The target is a HEAT repeat domain-containing protein from Thiomonas.

Target sequence: MGERSAFQYCTWCFAEIPLDAQVCPDCGTNLDDYARHTPYPDRLIHALHHPLSETRMGAIIALGKQADPHTIGALADCALEHDGDVIEGLEILHSLAEMPAGDPLLKAALQRLAEQHPAHAVRTREQSLLQTHRQTDRAD

Starting binder sequence: SESEKKLDRLEEAIRKIIPILAELGLRWEIIEMEFGEDEDGNEIIESFLFRVMDKSDKTLFYLIVDNNFNVEVIPAQ

Modelled complex:
């Protein structure tokens, strides 16, 4: 056994907990049960609320690679919850762009971010993405 | 537009760098953004400044990642 000054984070409540903890002393979550019984995409969606920007970015990238349209809403929510993080917003847009074209949830999410995100760079990128994907959705 | 192309390059560079830092076990945070203008006066992001740390939060080096795929490593000292 080595010296212990290191932590892990509870996968549910994100409290810093002992490295050898199996049950979170703060929220009571059994870490092994969470990992075994919670599907990976749902664990990624939950990680979008992680306090560390680097952990959220890892989840954002992984969700984009999975391209599951059920995660569209969670990605959009993440961008607006952390709307001061311009890079996170841009990466969320990239992950959304990996989603199936023509999905109505995708169009709604891109429009919502274009209207509500405070960062000019993110809103500008949203308009560009909407134009790129619009050729299949244009109704004139 | 030129500003959209520069934003694309910057985002692509960051998307490639972040997984590499994670694979190396390094922590990071962005501590500064640099803004500029293109030839038409449109606002652009020129670069991001990353602070890169070990797991004990000790700064190891900085990265400047710009909108033309350039990456500069700056020692912590």
């Amino acid at each position: 056994m080595g010296e212990r000054s290191a932590f892990q984070y509870c996968t549910w409540c994100f409290a810093e907990i002992p490295l050898d903890a199996q049950v979170c002393p703060d929220c009571g979550t059994n870490l092994d049960d969470y990992a075994r019984h919670t599907p990976y995409p749902d664990r990624l969606i939950h990680a979008l609320h992680h306090p560390l920007s680097e952990t959220r970015m890892g989840a954002i990238i992984a969700l984009g690679k999975q391209a599951d349209p059920h995660t569209i809403g969670a990605l959009a929510d993440c961008a607006l919850e952390h709307d001061g993080d311009v890079i996170e917003g841009l990466e969320i847009l990239h992950s959304l762009a990996e989603m199936p074209a023509g999905d109505p949830l995708l169009k709604a999410a891109l429009q919502r971010l274009a209207e509500q995100h405070p960062a000019h760079a993110v809103r500008t990128r949203e308009q560009s993405l909407l134009q790129t994907h619009r050729q299949t959705d244009r109704a004139d | 537009s030129e500003s959209e192309k520069k934003l694309d390059r910057l985002e692509e560079a960051i998307r490639k760098i972040i997984p590499i830092l994670a694979e190396l076990g390094l922590r990071w945070e962005i501590i500064e953004m640099e803004f500029g203008e293109d030839e038409d006066g449109n606002e652009i992001i020129e670069s991001f400044l990353f602070r890169v740390m070990d797991k004990s939060d000790k700064t190891l080096f900085y990265l400047i990642v710009d909108n033309n795929f350039n990456v500069e490593v700056i020692p912590a000292q």

All structures here are predicted, and every effect on binding is computed from them rather than measured.

What does I14L, a swap between isomers in the binder's first helix, do to the starting design?

Result: Computed binding goes down. Binder I14 rests against target I87, whereas the mutant cannot be placed reliably on the target. Leucine is similarly hydrophobic but branches farther from the backbone, so shape may matter here. The starting sequence remains the working design.

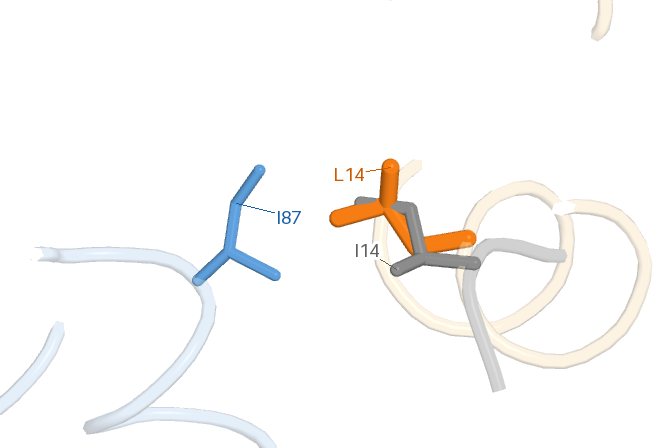
I14L beside target I87, with the old side chain in gray, the new one in orange and the target in blue. Here and below, any dashes link polar atoms that lie close in one sampled model; the text counts only contacts that most of the models share.

How does the binder fare with L7W+E43H, in its first helix and second strand?

Result: Computed binding drops. Binder L7 lies against target L90 and R125, and binder E43 grazes target H120. The mutant's placement is uncertain. Tryptophan may be too bulky, but the effects of the two mutations cannot be separated.

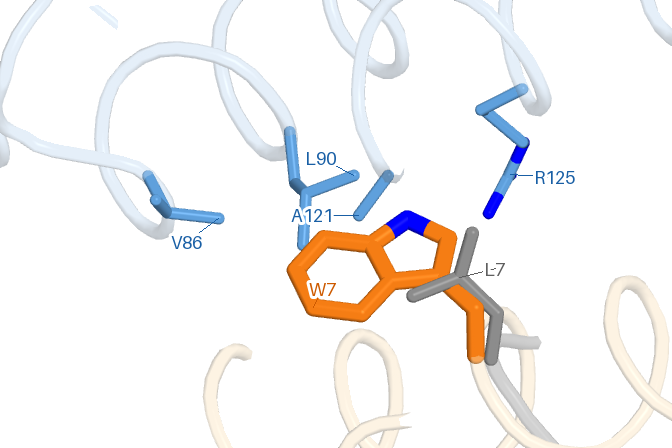
L7W overlaid on the earlier design's pose, with target V86, L90, A121 and R125.

What if W28K puts a positive charge in the binder's first strand?

Result: Computed binding falls. W28 lies against target E54 and M57 and makes a backbone hydrogen bond to E54. No dependable pose emerges with lysine, which keeps the backbone groups but probably cannot replace the ring's broad surface.

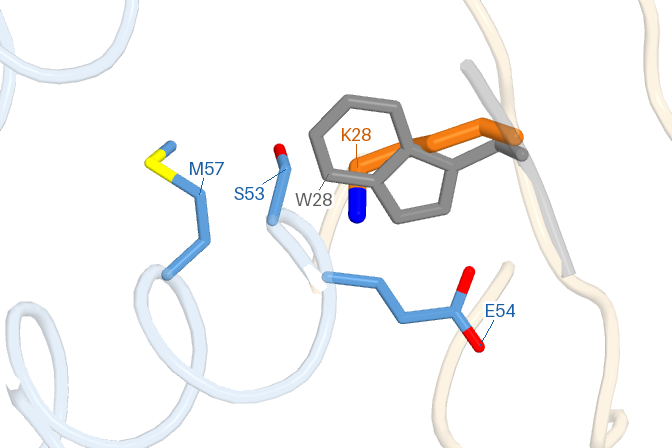
W28K superimposed on the earlier design's pose, near target S53, E54 and M57.

How does an acid in the first helix, L7D, compare with leucine?

Result: It lowers computed binding. Aspartate might seem a partner for target R125, but the mutant has no clear binding mode. Leucine's contact with target L90 and R125 probably depends on nonpolar surface that a short, charged side chain lacks.

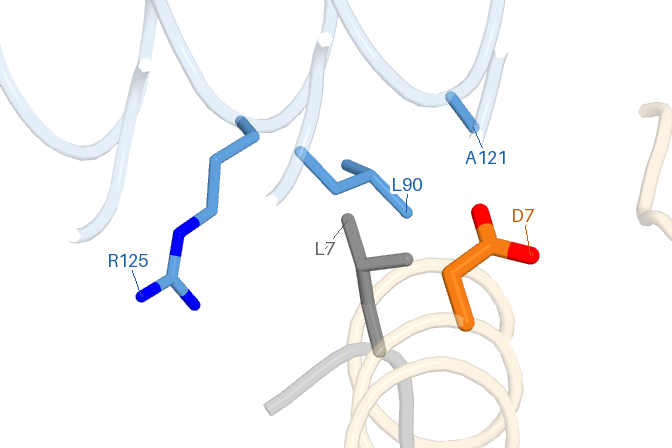
L7D with target L90, A121 and R125.

What comes of adding a hydroxyl to the binder's second strand through F48Y?

Result: Computed binding goes down. F48 touches target I87, and the tyrosine mutant's position is unresolved. The hydroxyl may crowd this hydrophobic spot or be costly to remove from water.

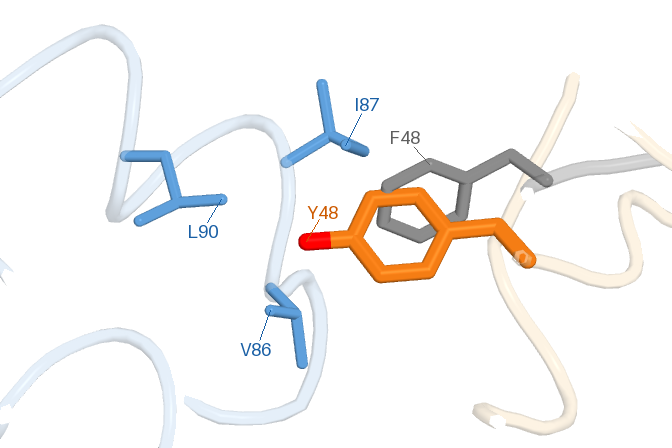
F48Y with target V86, I87 and L90.

What happens when R27K exchanges one positive residue for another in the first strand?

Result: The exchange brings computed binding down. Binder R27 lies along target E54 and forms a salt bridge with it, while the mutant yields no trustworthy pose. Charge alone seems insufficient, perhaps because arginine's flat tip offers more surface and more hydrogen bonding.

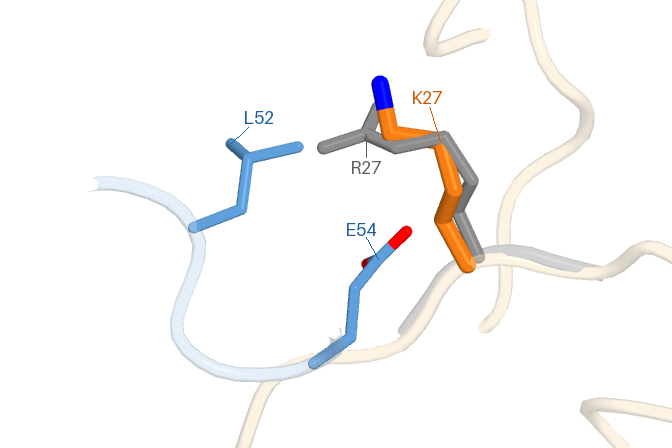
R27K laid onto the earlier design's pose, beside target L52 and E54.

What about shrinking side chains in the first and fourth strands with M33V+F69G?

Result: Computed binding goes up, and this mutant becomes the working design. Binder M33 touches target V86, but valine makes no lasting target contact, nor does either residue at binder position 69. The contacts do not explain the gain, and neither mutation can be credited alone.

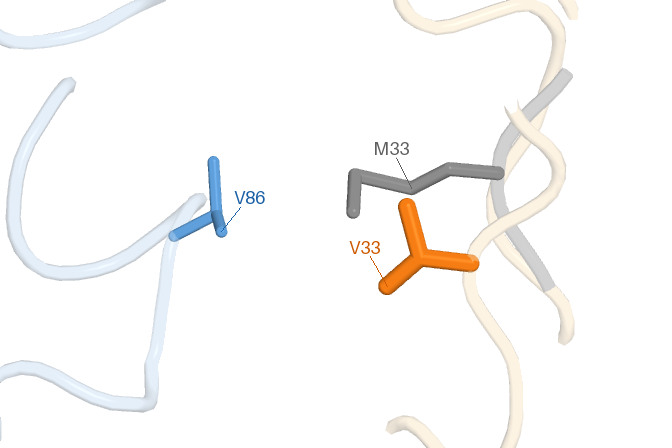
M33V beside target V86.

How does this working design respond to the small amide of W28N?

Result: Its computed binding declines. Tryptophan's contacts with target E54 and M57 give way to an uncertain pose. As with lysine, the likely cause is the loss of a large ring against the methionine.

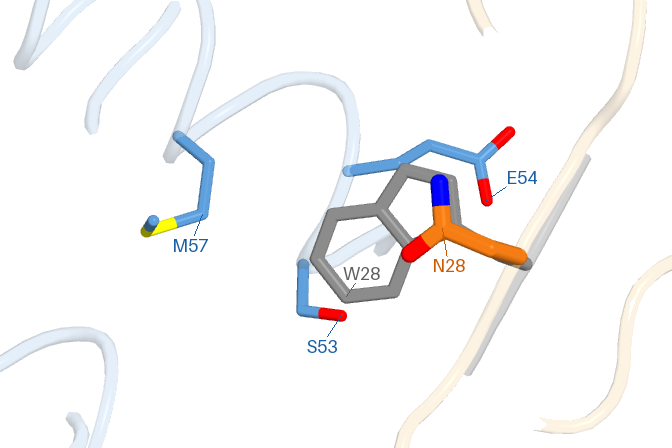
W28N with target S53, E54 and M57.

What follows when E4A+R27I removes charges from the first helix and first strand?

Result: Computed binding falls steeply. Binder E4 only brushes target R125, whereas binder R27 now contacts target F7 as well as forming its salt bridge with E54. The mutant cannot be positioned reliably. Losing arginine is the likelier cause, given R27K, though this pair does not isolate it.

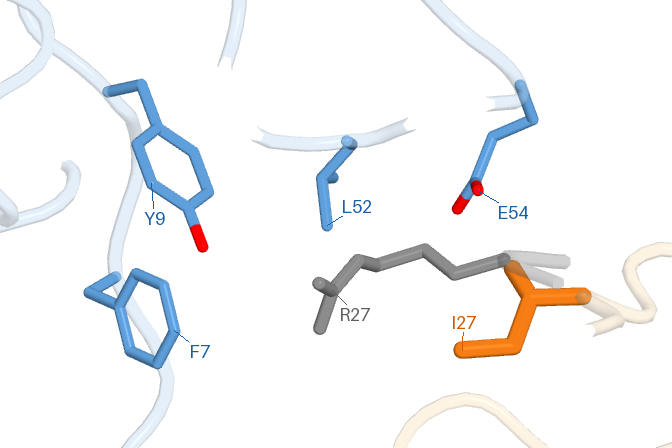
R27I among target F7, Y9, L52 and E54.

What does E11L, trading an acid for a hydrophobic residue in the first helix, do?

Result: Computed binding rises sharply, and E11L joins the working design. Binder E11 touches target L90 and forms a salt bridge with target R125. Leucine gives up the bridge and keeps the L90 contact, while binder R15 gains contacts with target I61 and E91. A nonpolar neighbor probably suits L90 better. The swap may also relieve repulsion, since E11 sits near target E91 in the starting design.

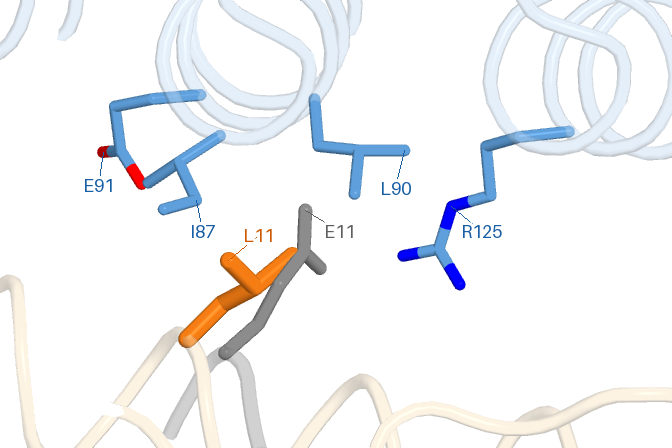
E11L with target I87, L90, E91 and R125.

And I18N, which places a polar group farther along that helix?

Result: Computed binding goes far down. Binder I18 nestles against target M57 and I61, and the mutant has no well-defined pose. An amide is presumably a poor match for side chains that offer it little hydrogen bonding.

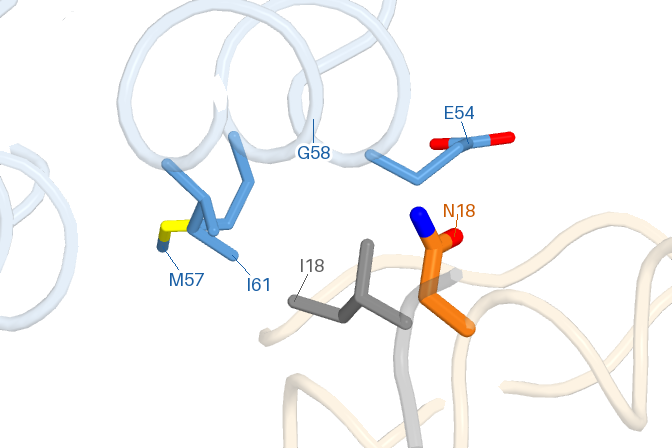
I18N with target E54, M57, G58 and I61.

What is the effect of K55I, in a binder loop?

Result: Computed binding decreases. K55 shares a backbone-to-backbone hydrogen bond with target F7, but isoleucine holds no consistent contact. Because that bond does not use the side chain, isoleucine may act by changing the loop's preferred shape.

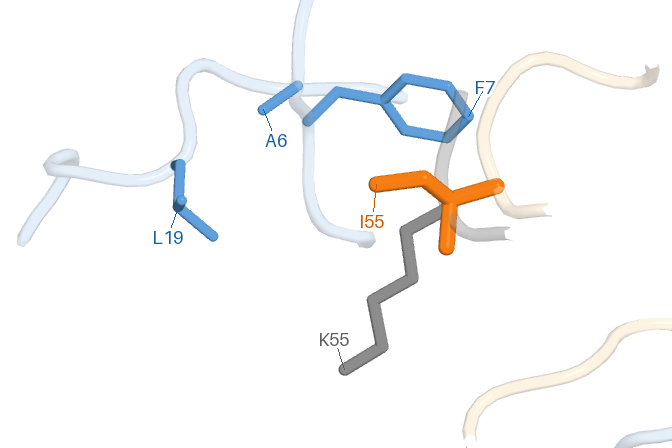
K55I near target A6, F7 and L19.

Next door in the loop, how does S56N fare?

Result: Down goes computed binding. Binder S56 skims the target from G2 through F7. Asparagine keeps no regular contact there, and the backbone bond between binder K55 and target F7 disappears. Serine's small size may let the loop approach closely.

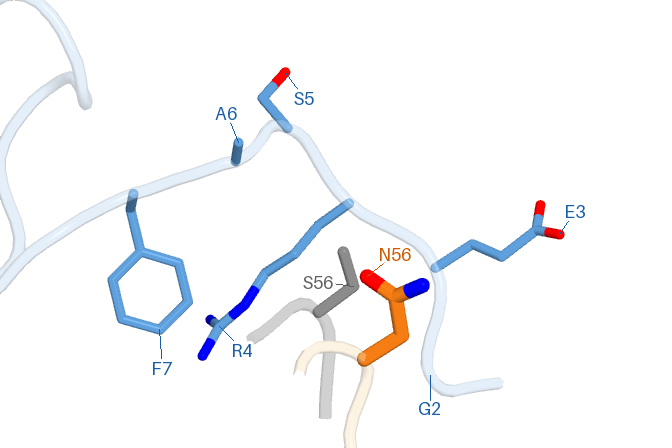
S56N alongside target G2, E3, R4, S5, A6 and F7.

What if S56D+D57G moves the loop's negative charge back one position?

Result: Computed binding drops a long way. Binder D56 only grazes target R4, glycine loses the contact binder D57 makes with target F7, and K55's backbone bond is again absent. A misplaced charge, a floppier loop or both could be responsible.

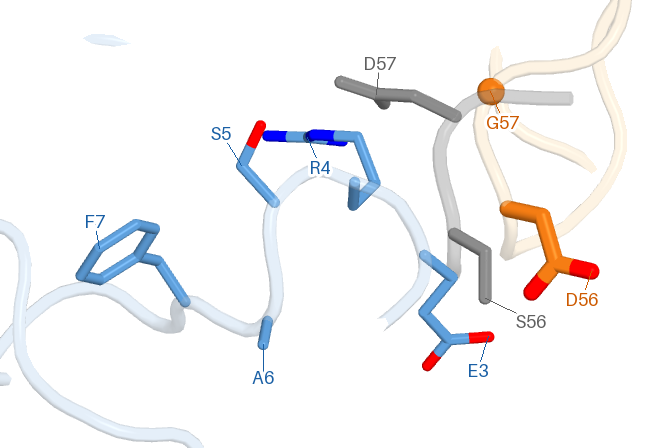
S56D+D57G with target E3, R4, S5, A6 and F7.

How does the first helix do with the different hydrophobic shapes of L7F+I14M?

Result: Computed binding is much lower. Phenylalanine at binder position 7 keeps the contact with target L90 but loses R125. Binder I14, which in this design only brushes target M57, becomes a methionine that reaches target I87. The lost R125 contact may matter, though neither mutation is tested alone.

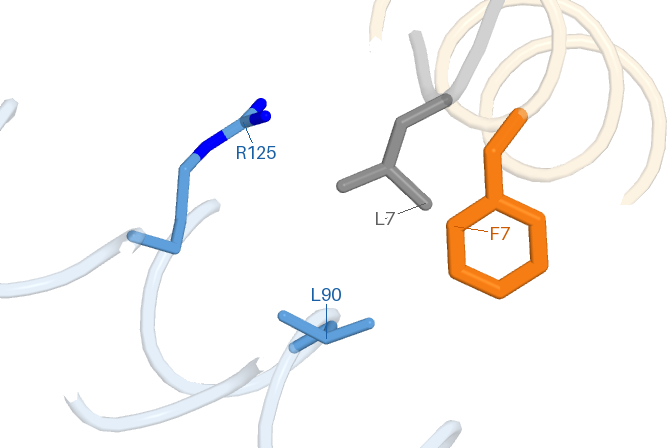
L7F beside target L90 and R125.

What does W28K do now that the working design carries M33V+F69G and E11L?

Result: It sends computed binding sharply down. Tryptophan still meets target E54 and M57, and lysine again leaves the pose in doubt. The preference for the ring appears to persist despite the changes elsewhere.

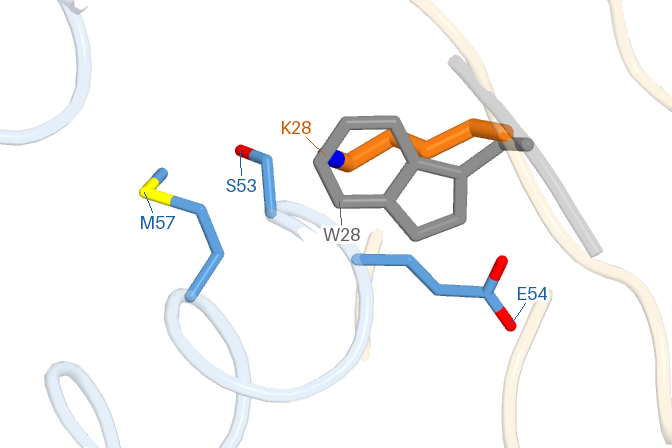
W28K overlaid on the earlier design's pose, with target S53, E54 and M57.

What happens when D57N neutralizes the loop's acid while keeping its size?

Result: Computed binding goes down. Binder position 57 no longer rests against target F7, and binder K55 loses its backbone bond to the same residue. The charge may help hold the loop in place, perhaps through attraction to target R4.

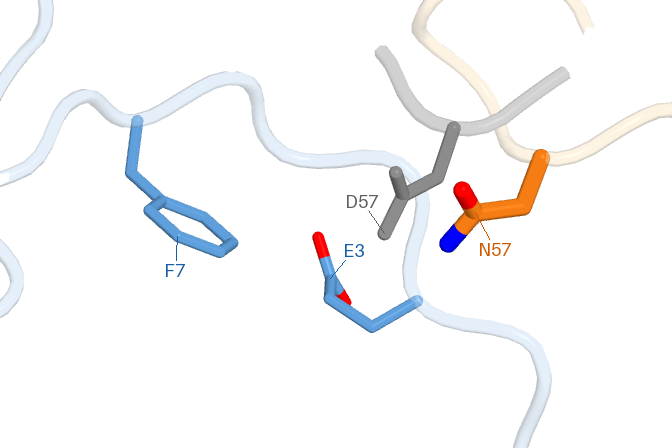
D57N near target E3 and F7.

How does F48V, a smaller hydrophobic residue in the second strand, compare?

Result: Computed binding climbs steeply, and the working design takes on F48V. Valine keeps phenylalanine's contact with target I87, and binder E43 now settles against target H120. Together with F48Y, this suggests that less bulk lets the strand sit better against the target.

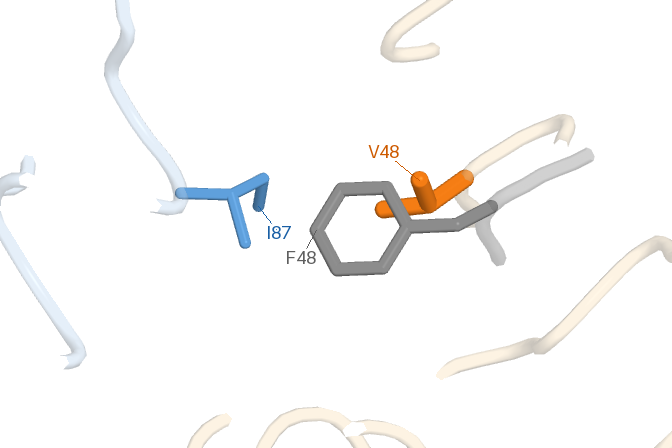
F48V beside target I87.

The best design overall is E11L+M33V+F48V+F69G, with a confidently predicted interface and computed binding far above that of the start.

Final sequence: SESEKKLDRLLEAIRKIIPILAELGLRWEIIEVEFGEDEDGNEIIESVLFRVMDKSDKTLFYLIVDNNGNVEVIPAQ

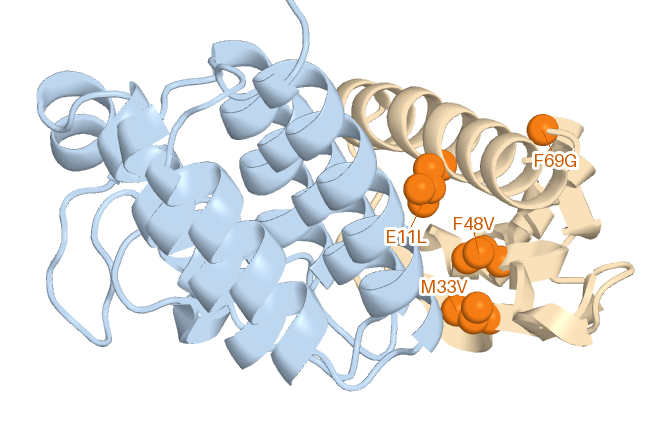
The whole final complex, with the target in pale blue, the binder in pale orange and side chains that differ from the start as orange spheres.

What, then, does this target want from a binder? The predictions favor a hydrophobic center of well-fitted side chains. On the binder's helix, L7 and L11 meet target L90, and I18 meets target M57 and I61. On its strands, the broad ring of W28 covers target E54 and M57, while I30 and a compact V48 meet target I87.

Around that center, the predictions favor matched polar partners. In the final model, binder D8, R15 and R27 form salt bridges with target R125, E91 and E54, respectively. Binder R15 also hydrogen-bonds to target H94, and binder E43 touches target H120. The binder's loop does best with K55 bonded to the backbone of target F7, a small S56 hydrogen-bonded to the backbone of target R4 and A6, and an acidic D57 paired with target R4.

The predictions argue against acidic or polar replacements for the hydrophobic residues at binder positions 7, 11, 18 and 28, against aromatic bulk at 48 and possibly 7, and against replacing I14, R27 or the loop residues 55 to 57, even with close chemical relatives.